A serine on one strand of the target, a DUF6634 family protein from Rhodopseudomonas palustris, offered its backbone for hydrogen bonding to two loops of the starting nanobody. The structures and outcomes described here all came from computer modelling, and none was tested at the bench.

Target sequence: MDLEARIIAASEECDLIRASGGPDDALLADAPTLDPYEFEQISAFRIFRGIVRGHPQLHDGDQISTTLVIAVDPHLRWARTLTGWYRLRHPK

Starting nanobody sequence: QVQLVESGGGLVQAGGSLRLSCAASRRDFEDYTIAWFRQAPGKEREFVAKIRWLDGSTTYGDSVKGRFTISRDNAEYLVYLQMDSLKPEDTAVYYCAAARAEVISTRASRYVYWGQGTQVTVSS

Predicted starting complex, target first:
Amino acid sequence: MDLEARIIAASEECDLIRASGGPDDALLADAPTLDPYEFEQISAFRIFRGIVRGHPQLHDGDQISTTLVIAVDPHLRWARTLTGWYRLRHPK
Amino acid sequence: QVQLVESGGGLVQAGGSLRLSCAASRRDFEDYTIAWFRQAPGKEREFVAKIRWLDGSTTYGDSVKGRFTISRDNAEYLVYLQMDSLKPEDTAVYYCAAARAEVISTRASRYVYWGQGTQVTVSS
């Protein structure tokens, strides 16, 4: 699947989830955290930078840069990136 | 599974140039940070350069900054390492490695997939 198709699919998923009141606790329970986090704009892309914990394929305590941010909770409790969901904790 | 294959190594005079290439067995580099590491005889693997495919951002090791350039070819799904102003100290086996796009670390232990390496020898 090419990048444009992946962005469209993730956006459609987020639209459906937003219509149902946002991701539920079960969806977020397995999502890694970013703590602290900060927002960054890179050209046309938005990303988060932060310390990750609970990601099955990353090392706890590493600083990372997410992939493209698709959606962010208005209350800043979660974000959806191209490659998955994050729970957001404390801003930097 | 991702298989990585390096090419372009060889023998070159000091002050010369070489370009290394890294190809993947699958066309899914968007999910990865691609890096070059090198290992000289009797030394630890050293970070050389990395590129995050998705946005093209790059990072260089201090010993190669200003002389080496990492780049990508989006159409061919290749990563290049252009090596200019080569010195005898650049002699090493050069490895292409991959980690998830989210990885910004330059530690070799964070990279999951590795090529077999290509020898670069710089004669004085």

Residues are numbered sequentially along each chain, without an antibody numbering scheme. That serine was the target's Ser65. Every mutation was made in the binder, on the best design so far, called the current lead.

The first mutant was D31Y+R100S. In CDR1, Asp31 formed a salt bridge with the target's Arg6; in CDR3, Arg100 lay against target His55, Gln57 and Leu58, hydrogen-bonding to Gln57. The pair's predicted effect was to weaken binding. Tyr31 hydrogen-bonded to Arg6 and rested against it and target Thr83, but Ser100 only grazed Gln57 and Leu58. The lost charge pair or the reduced packing may have been responsible.

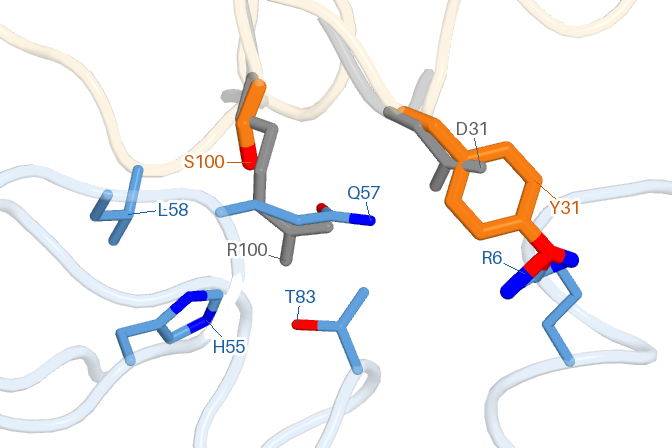
D31Y+R100S near target Arg6, Gln57 and Leu58, with old side chains gray, new ones orange and target residues blue. The close-ups each come from a single predicted structure, whose polar contacts are dashed; the text goes by what most predictions agree on, which may be fewer bonds.

R52K+E102G altered Arg52 in CDR2, which hydrogen-bonded to the target backbone at Ser65 and Thr66, and Glu102 in CDR3. Glu102 nestled against target Leu58, Ile64, Ser65 and Thr66, paired backbone to backbone with Ser65, and hydrogen-bonded to Thr83. Following these mutations, the target was predicted to be bound far worse than by the current lead. No reliable complex emerged. Glycine would give up all of glutamate's side-chain contacts and loosen the loop, though Lys52 may have contributed.

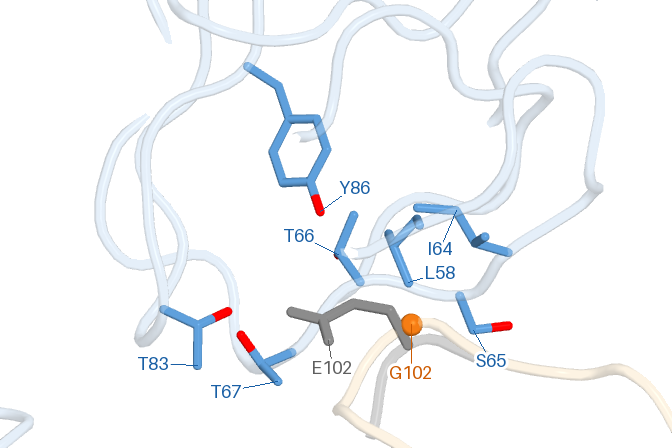
E102G, laid onto the earlier design's pose, beside target Leu58, Ser65 and Thr83.

R52Y+S109N replaced Arg52 again, along with Ser109 in CDR3, which brushed the target's His59. With both included, the binder was expected to track the current lead closely, and the lead stayed. Tyr52 only skimmed target Thr66, Asn109 found no lasting partner, and the binder lost contact with target Thr67 and His55. Arg52's hydrogen bonds were apparently dispensable here.

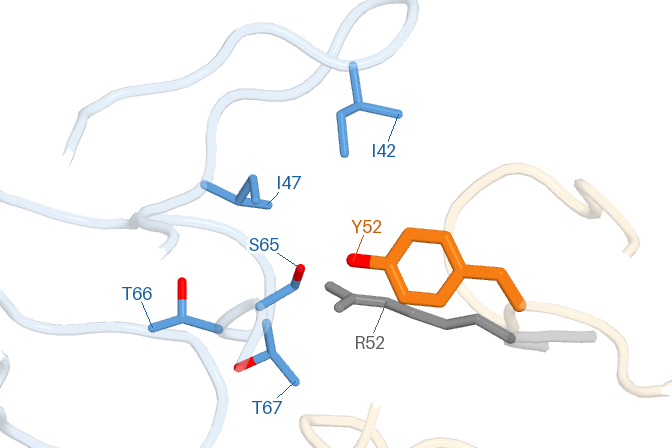
R52Y beside target Ser65, Thr66 and Thr67.

I104M+R110V changed two CDR3 residues. Ile104 lay along target Gln63, Ile64 and Ser65, while Arg110 leaned on His59 and Asp62, forming a salt bridge with the latter. The computed effect was to weaken binding greatly, and the binder could not be placed with confidence. Valine cannot pair with a carboxylate, and flexible methionine may have suited the strand less than a branched residue.

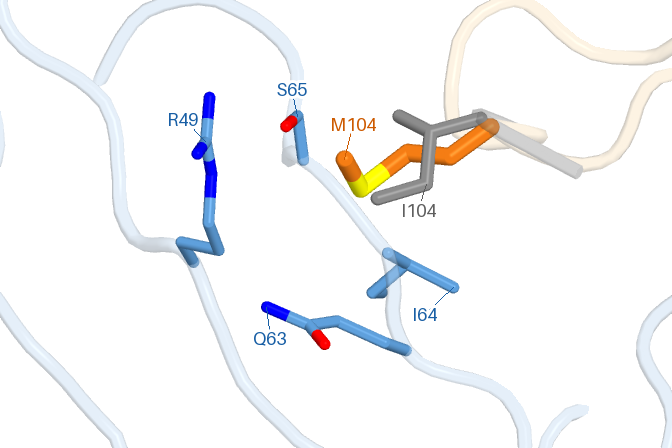
I104M beside target Gln63, Ile64 and Ser65.

L54I+I104T varied Ile104 together with Leu54 in CDR2, which touched the target's Leu3 and Thr67. Afterwards, the target was predicted to be bound about as well as by the current lead, which was retained. Ile54 touched only Leu3. Thr104 stayed against Ile64 and Ser65 and hydrogen-bonded to the Gln63 backbone, suggesting that a branched polar residue could stand in for isoleucine.

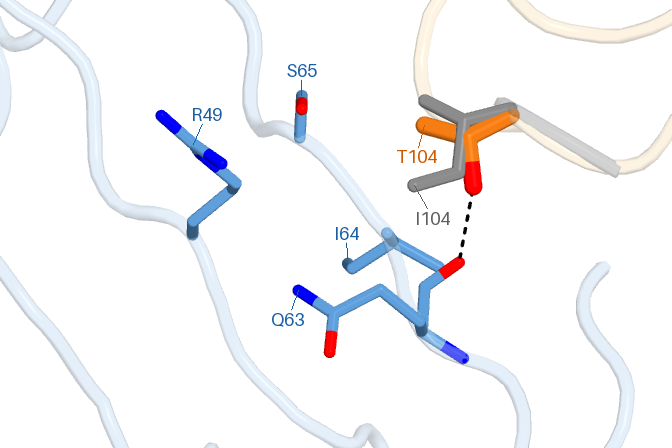
I104T beside target Gln63, Ile64 and Ser65.

L54I+E102D combined the same Leu54 mutation with a shortening of Glu102, the partner of target Ser65 and Thr83. With these, the binder was expected to fall far short of the current lead, and modelling settled on no convincing pose. Since L54I had just been tolerated, Asp102 was the likelier cause: it kept the charge but perhaps lacked the reach.

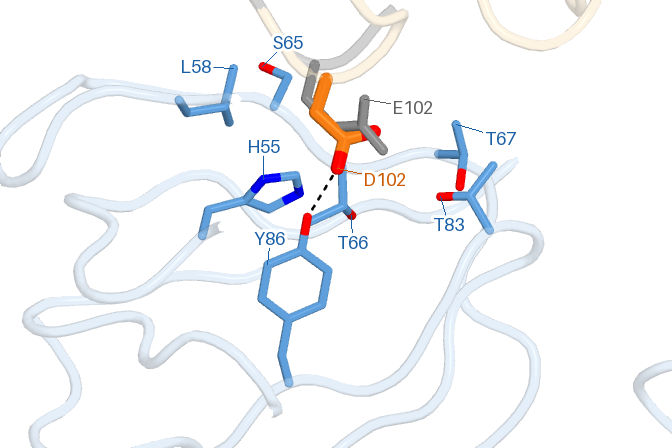
E102D near target Leu58, Ser65 and Thr83.

D31H+L54P+R100V touched all three CDRs, at residues contacting target Arg6, Leu3 and Thr67, and the His55 to Leu58 loop, respectively. What the trio did, in the model, was weaken binding. His31 rested on Arg6 and hydrogen-bonded to it, Pro54 met target Leu68, Val100 lay against Gln57 and Leu58, and the binder's Trp53 picked up Leu3. The new packing perhaps failed to repay the lost salt bridge and Gln57 hydrogen bond.

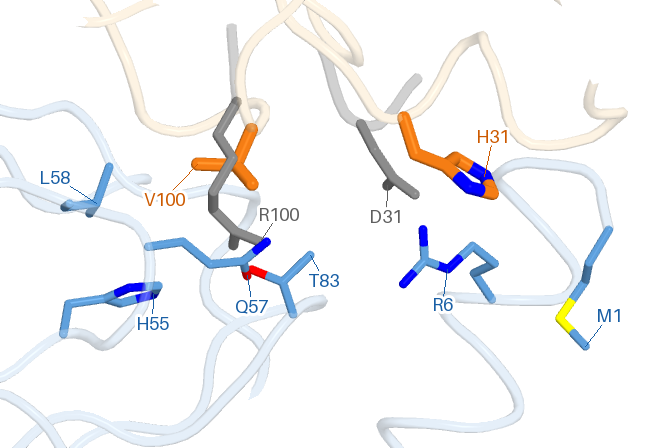
D31H and R100V near target Arg6, Gln57 and Leu58.

L54I+E102P revisited Leu54, beside target Leu3, and Glu102, paired with target Ser65. Following this change, the target was predicted to be held far less well than by the current lead, with no trustworthy binding pose. Proline lacks both a backbone NH and a polar tip, so it probably could not reproduce glutamate's hydrogen bonding.

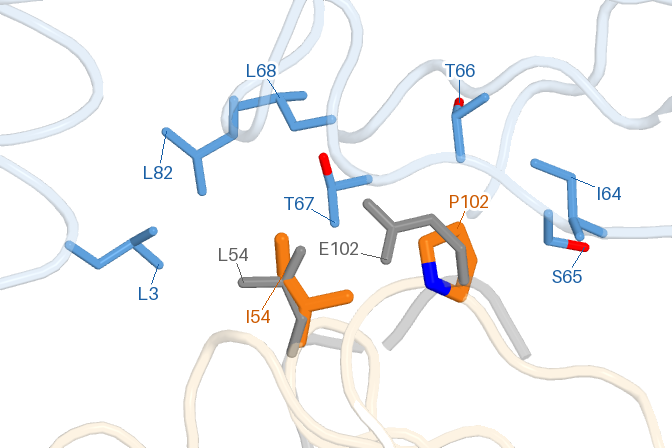
L54I+E102P, laid onto the earlier design's pose, near target Leu3, Ser65 and Thr66.

D55Y+R100Y replaced Asp55 in CDR2, which touched the target's Ile42, and Arg100, hydrogen-bonded to target Gln57. Carrying both, the binder was expected to outbind the current lead, and it became the new lead. Tyr55 covered target Ile42 and Phe45 and hydrogen-bonded to the Leu68 backbone, while Tyr100 touched only Gln57. An aromatic ring plausibly suited that hydrophobic patch better than a carboxylate, although the mutations were not separated.

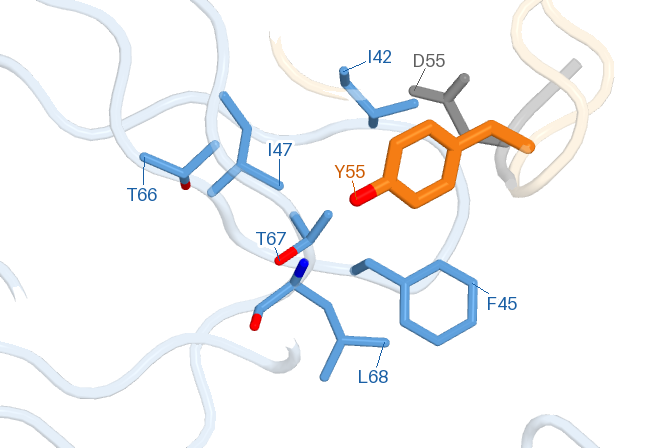
D55Y beside target Ile42, Phe45 and Leu68.

Y55M+S109Q exchanged that new Tyr55, on target Ile42 and Phe45, and Ser109, at the fringe of target His59. The predicted effect was a large weakening. Met55 touched Ile42, Phe45 and also Ile47 but made no hydrogen bond, and Gln109 had no stable contact. Elsewhere, the binder's Glu30 gained a salt bridge with target Arg6, while packing on Thr67, Leu58 and Asp62 slipped. Hydrophobic contact alone seemed insufficient at position 55.

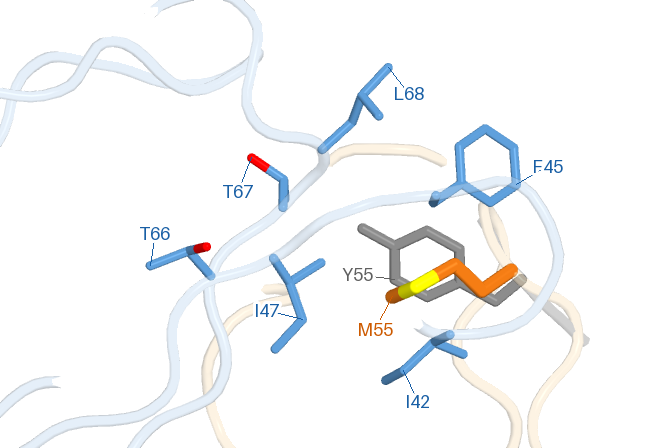
Y55M beside target Ile42, Phe45 and Ile47.

Y100H+E102L changed Tyr100, resting on target Gln57, and Glu102, bonded to target Ser65 and Thr83. After this, the target was predicted to be bound far worse than by the current lead, and the pose was uncertain. Leucine can pack but cannot hydrogen-bond through its side chain, again pointing to a need for glutamate, though His100 could have shared the blame.

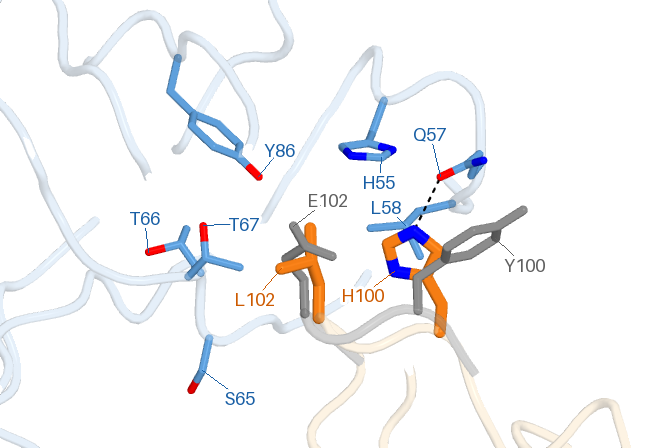
Y100H+E102L near target Gln57, Leu58 and Ser65.

D31L+Y100P removed Asp31, the salt-bridge partner of target Arg6, and Tyr100, on target Gln57. With these included, the binder was expected to outbind the current lead, and both were carried forward. Leu31 lay against Arg6, the binder's Glu30 took over the salt bridge, and Pro100 settled on target Leu58. Arg6 thus had both a hydrophobic neighbor and a countercharge, and proline may have stiffened CDR3; either could explain the gain.

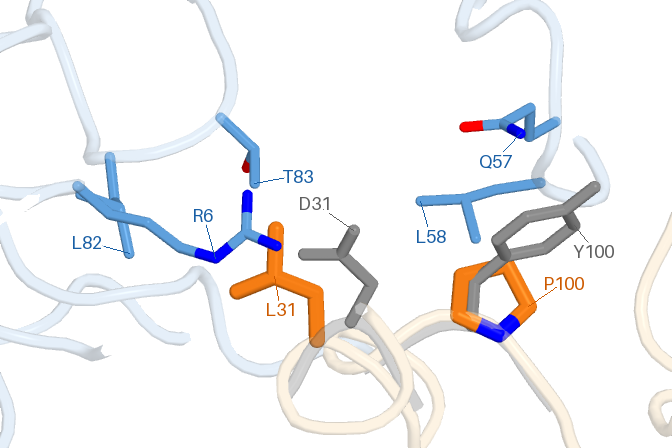
D31L+Y100P near target Arg6, Gln57 and Leu58.

E30D+R52K kept the charges of Glu30, now paired with target Arg6, and Arg52, hydrogen-bonded to the target's Ser65 backbone. Their computed effect was to weaken binding. Asp30 only grazed target Leu3 and Arg6, and Lys52 hardly reached Ser65. Both side chains were shorter, suggesting that matching charge was no substitute for geometry.

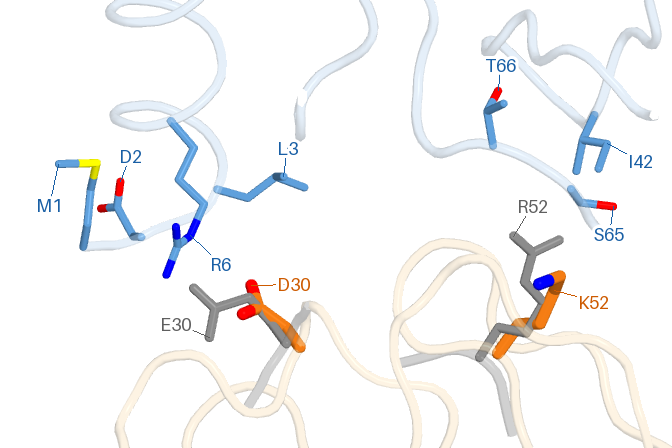
E30D+R52K near target Leu3, Arg6 and Ser65.

D28T+R52S+S109F altered Arg52, on target Ser65, plus Asp28 in CDR1 and Ser109, which lightly touched target Arg6 and His59, respectively. Following these mutations, the target was predicted to be bound much less well than by the current lead. None of the new residues kept a consistent contact. Because Tyr52 had forfeited the same hydrogen bond without penalty, lost bulk at 52 or the other mutations may have mattered more.

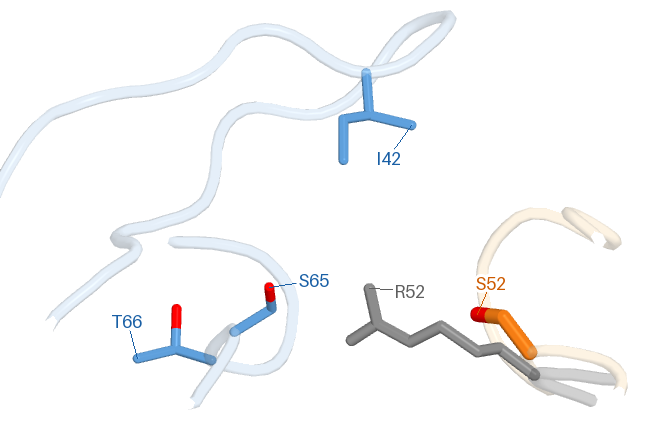
R52S near target Ile42, Ser65 and Thr66.

F29L+E30Y+S109D replaced Phe29, which had no regular target contact, Glu30, paired with target Arg6, and Ser109, near target His59. With all three, the binder was expected to outperform the current lead, and it took over. Tyr30 spread across target Asp2, Leu3, Arg6 and Leu82 and hydrogen-bonded to the Met1 backbone. Leu29 stayed off the target and Asp109 merely brushed His59. Broad ring packing probably outweighed the salt bridge, though indirect help from the other mutations remained possible.

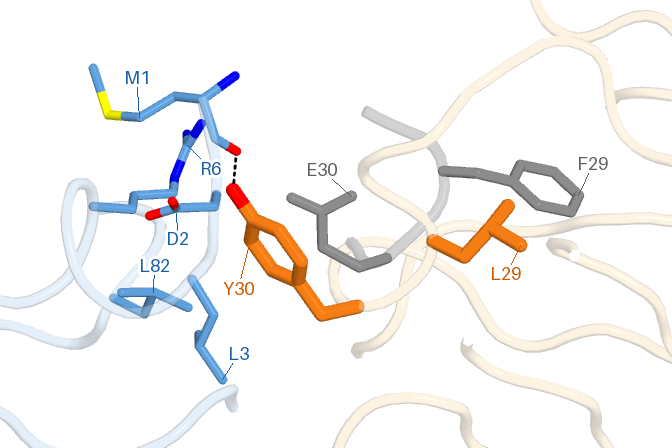
F29L and E30Y near target Met1, Leu3, Arg6 and Leu82.

Y30F+Y55W changed two tyrosines: Tyr30, bonded to target Met1, and Tyr55, which now covered target Ile42, Phe45 and Ile47 and bonded to the Thr66 backbone. The modelled effect was to weaken binding. Both new rings kept their packing, and Trp55 added target Leu68, but both hydrogen bonds vanished, as did Arg52's to target Ser65. At least one hydroxyl probably mattered, or tryptophan was too bulky.

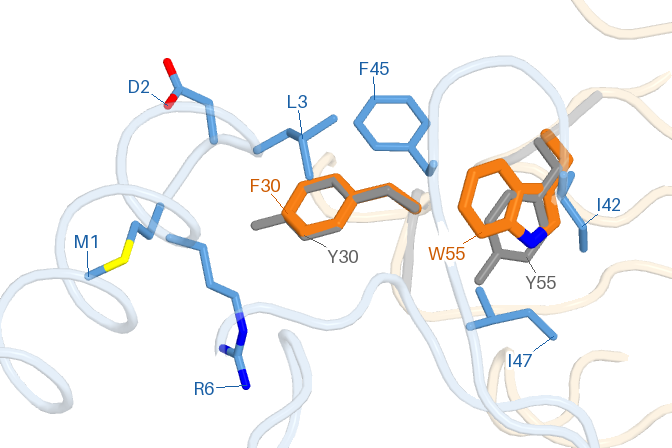
Y30F+Y55W near target Met1, Arg6, Ile42 and Phe45.

Y55T+R110Y replaced Tyr55, on the target's hydrophobic patch, and Arg110, salt-bridged to target Asp62. Afterwards, the target was predicted to be bound far worse than by the current lead. Thr55 retained Ile42 and Phe45 but lost Ile47 and the backbone bond. Tyr110 touched and hydrogen-bonded to Asp62, and the binder's Pro100 and Glu102 both left target Leu58. A smaller residue at 55 and a neutral one at 110 were both plausible causes.

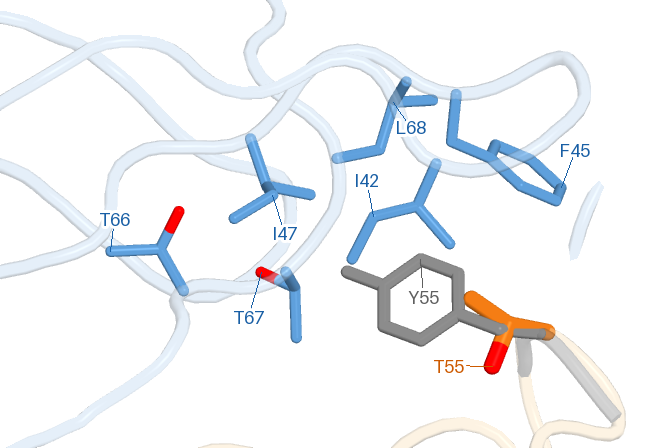
Y55T beside target Ile42, Phe45 and Ile47.

Y30E+R52K+Y55D changed Tyr30, Arg52 and Tyr55, which hydrogen-bonded to the target backbone at Met1, Ser65 and Thr66, respectively. With these included, the binder was expected to trail the current lead by a wide margin. Glu30 touched target Leu3 and regained the Arg6 salt bridge, Lys52 only skimmed Ser65, and Asp55 touched just Phase-side patch residue Phe45. Even an added salt bridge from the binder's Asp28 to Arg6 apparently could not offset the lost rings and backbone bonds.

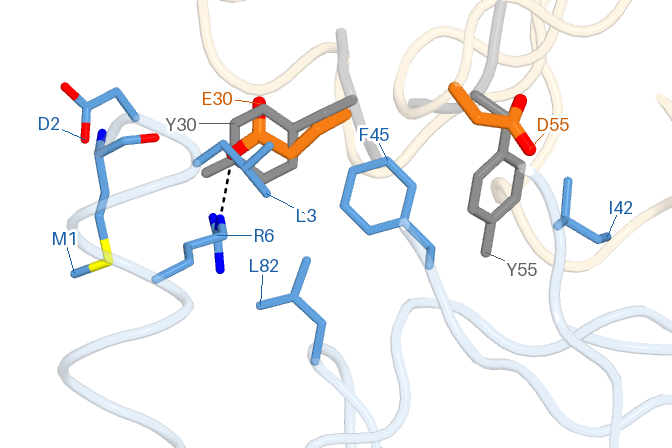
Y30E and Y55D near target Leu3, Arg6, Ile42 and Phe45.

The best design overall was therefore F29L+E30Y+D31L+D55Y+R100P+S109D. It had a confidently modelled interface and was predicted to bind far better than the starting nanobody.

Final sequence: QVQLVESGGGLVQAGGSLRLSCAASRRDLYLYTIAWFRQAPGKEREFVAKIRWLYGSTTYGDSVKGRFTISRDNAEYLVYLQMDSLKPEDTAVYYCAAAPAEVISTRADRYVYWGQGTQVTVSS

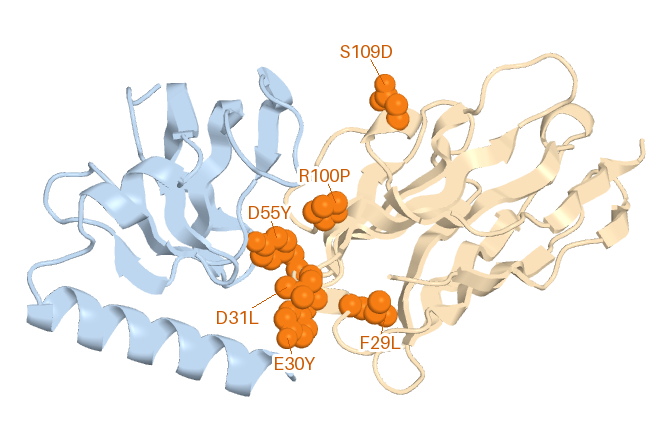
The final complex, with the target pale blue, the binder pale orange and side chains that differ from the start as orange spheres.

The predictions favored a binder with tyrosine at 30, over the target's N-terminal helix, and at 55, over target Ile42, Phe45 and Ile47, each combining ring packing with a hydrogen bond to target backbone. In CDR3 they favored glutamate at 102, against target Ser65 and Thr83, arginine at 110 opposite Asp62, and a branched isoleucine or threonine at 104. Leu31 beside target Arg6 and Pro100 on Leu58 completed the interface, with leucine or isoleucine acceptable at 54 and a large residue, arginine or tyrosine, at 52. Because mutations came in groups, these individual preferences remained inferences. On that evidence, the changes to avoid were replacing Glu102, removing the charge at 110, putting lysine or serine at 52, and trading either tyrosine for a residue offering only packing or only charge.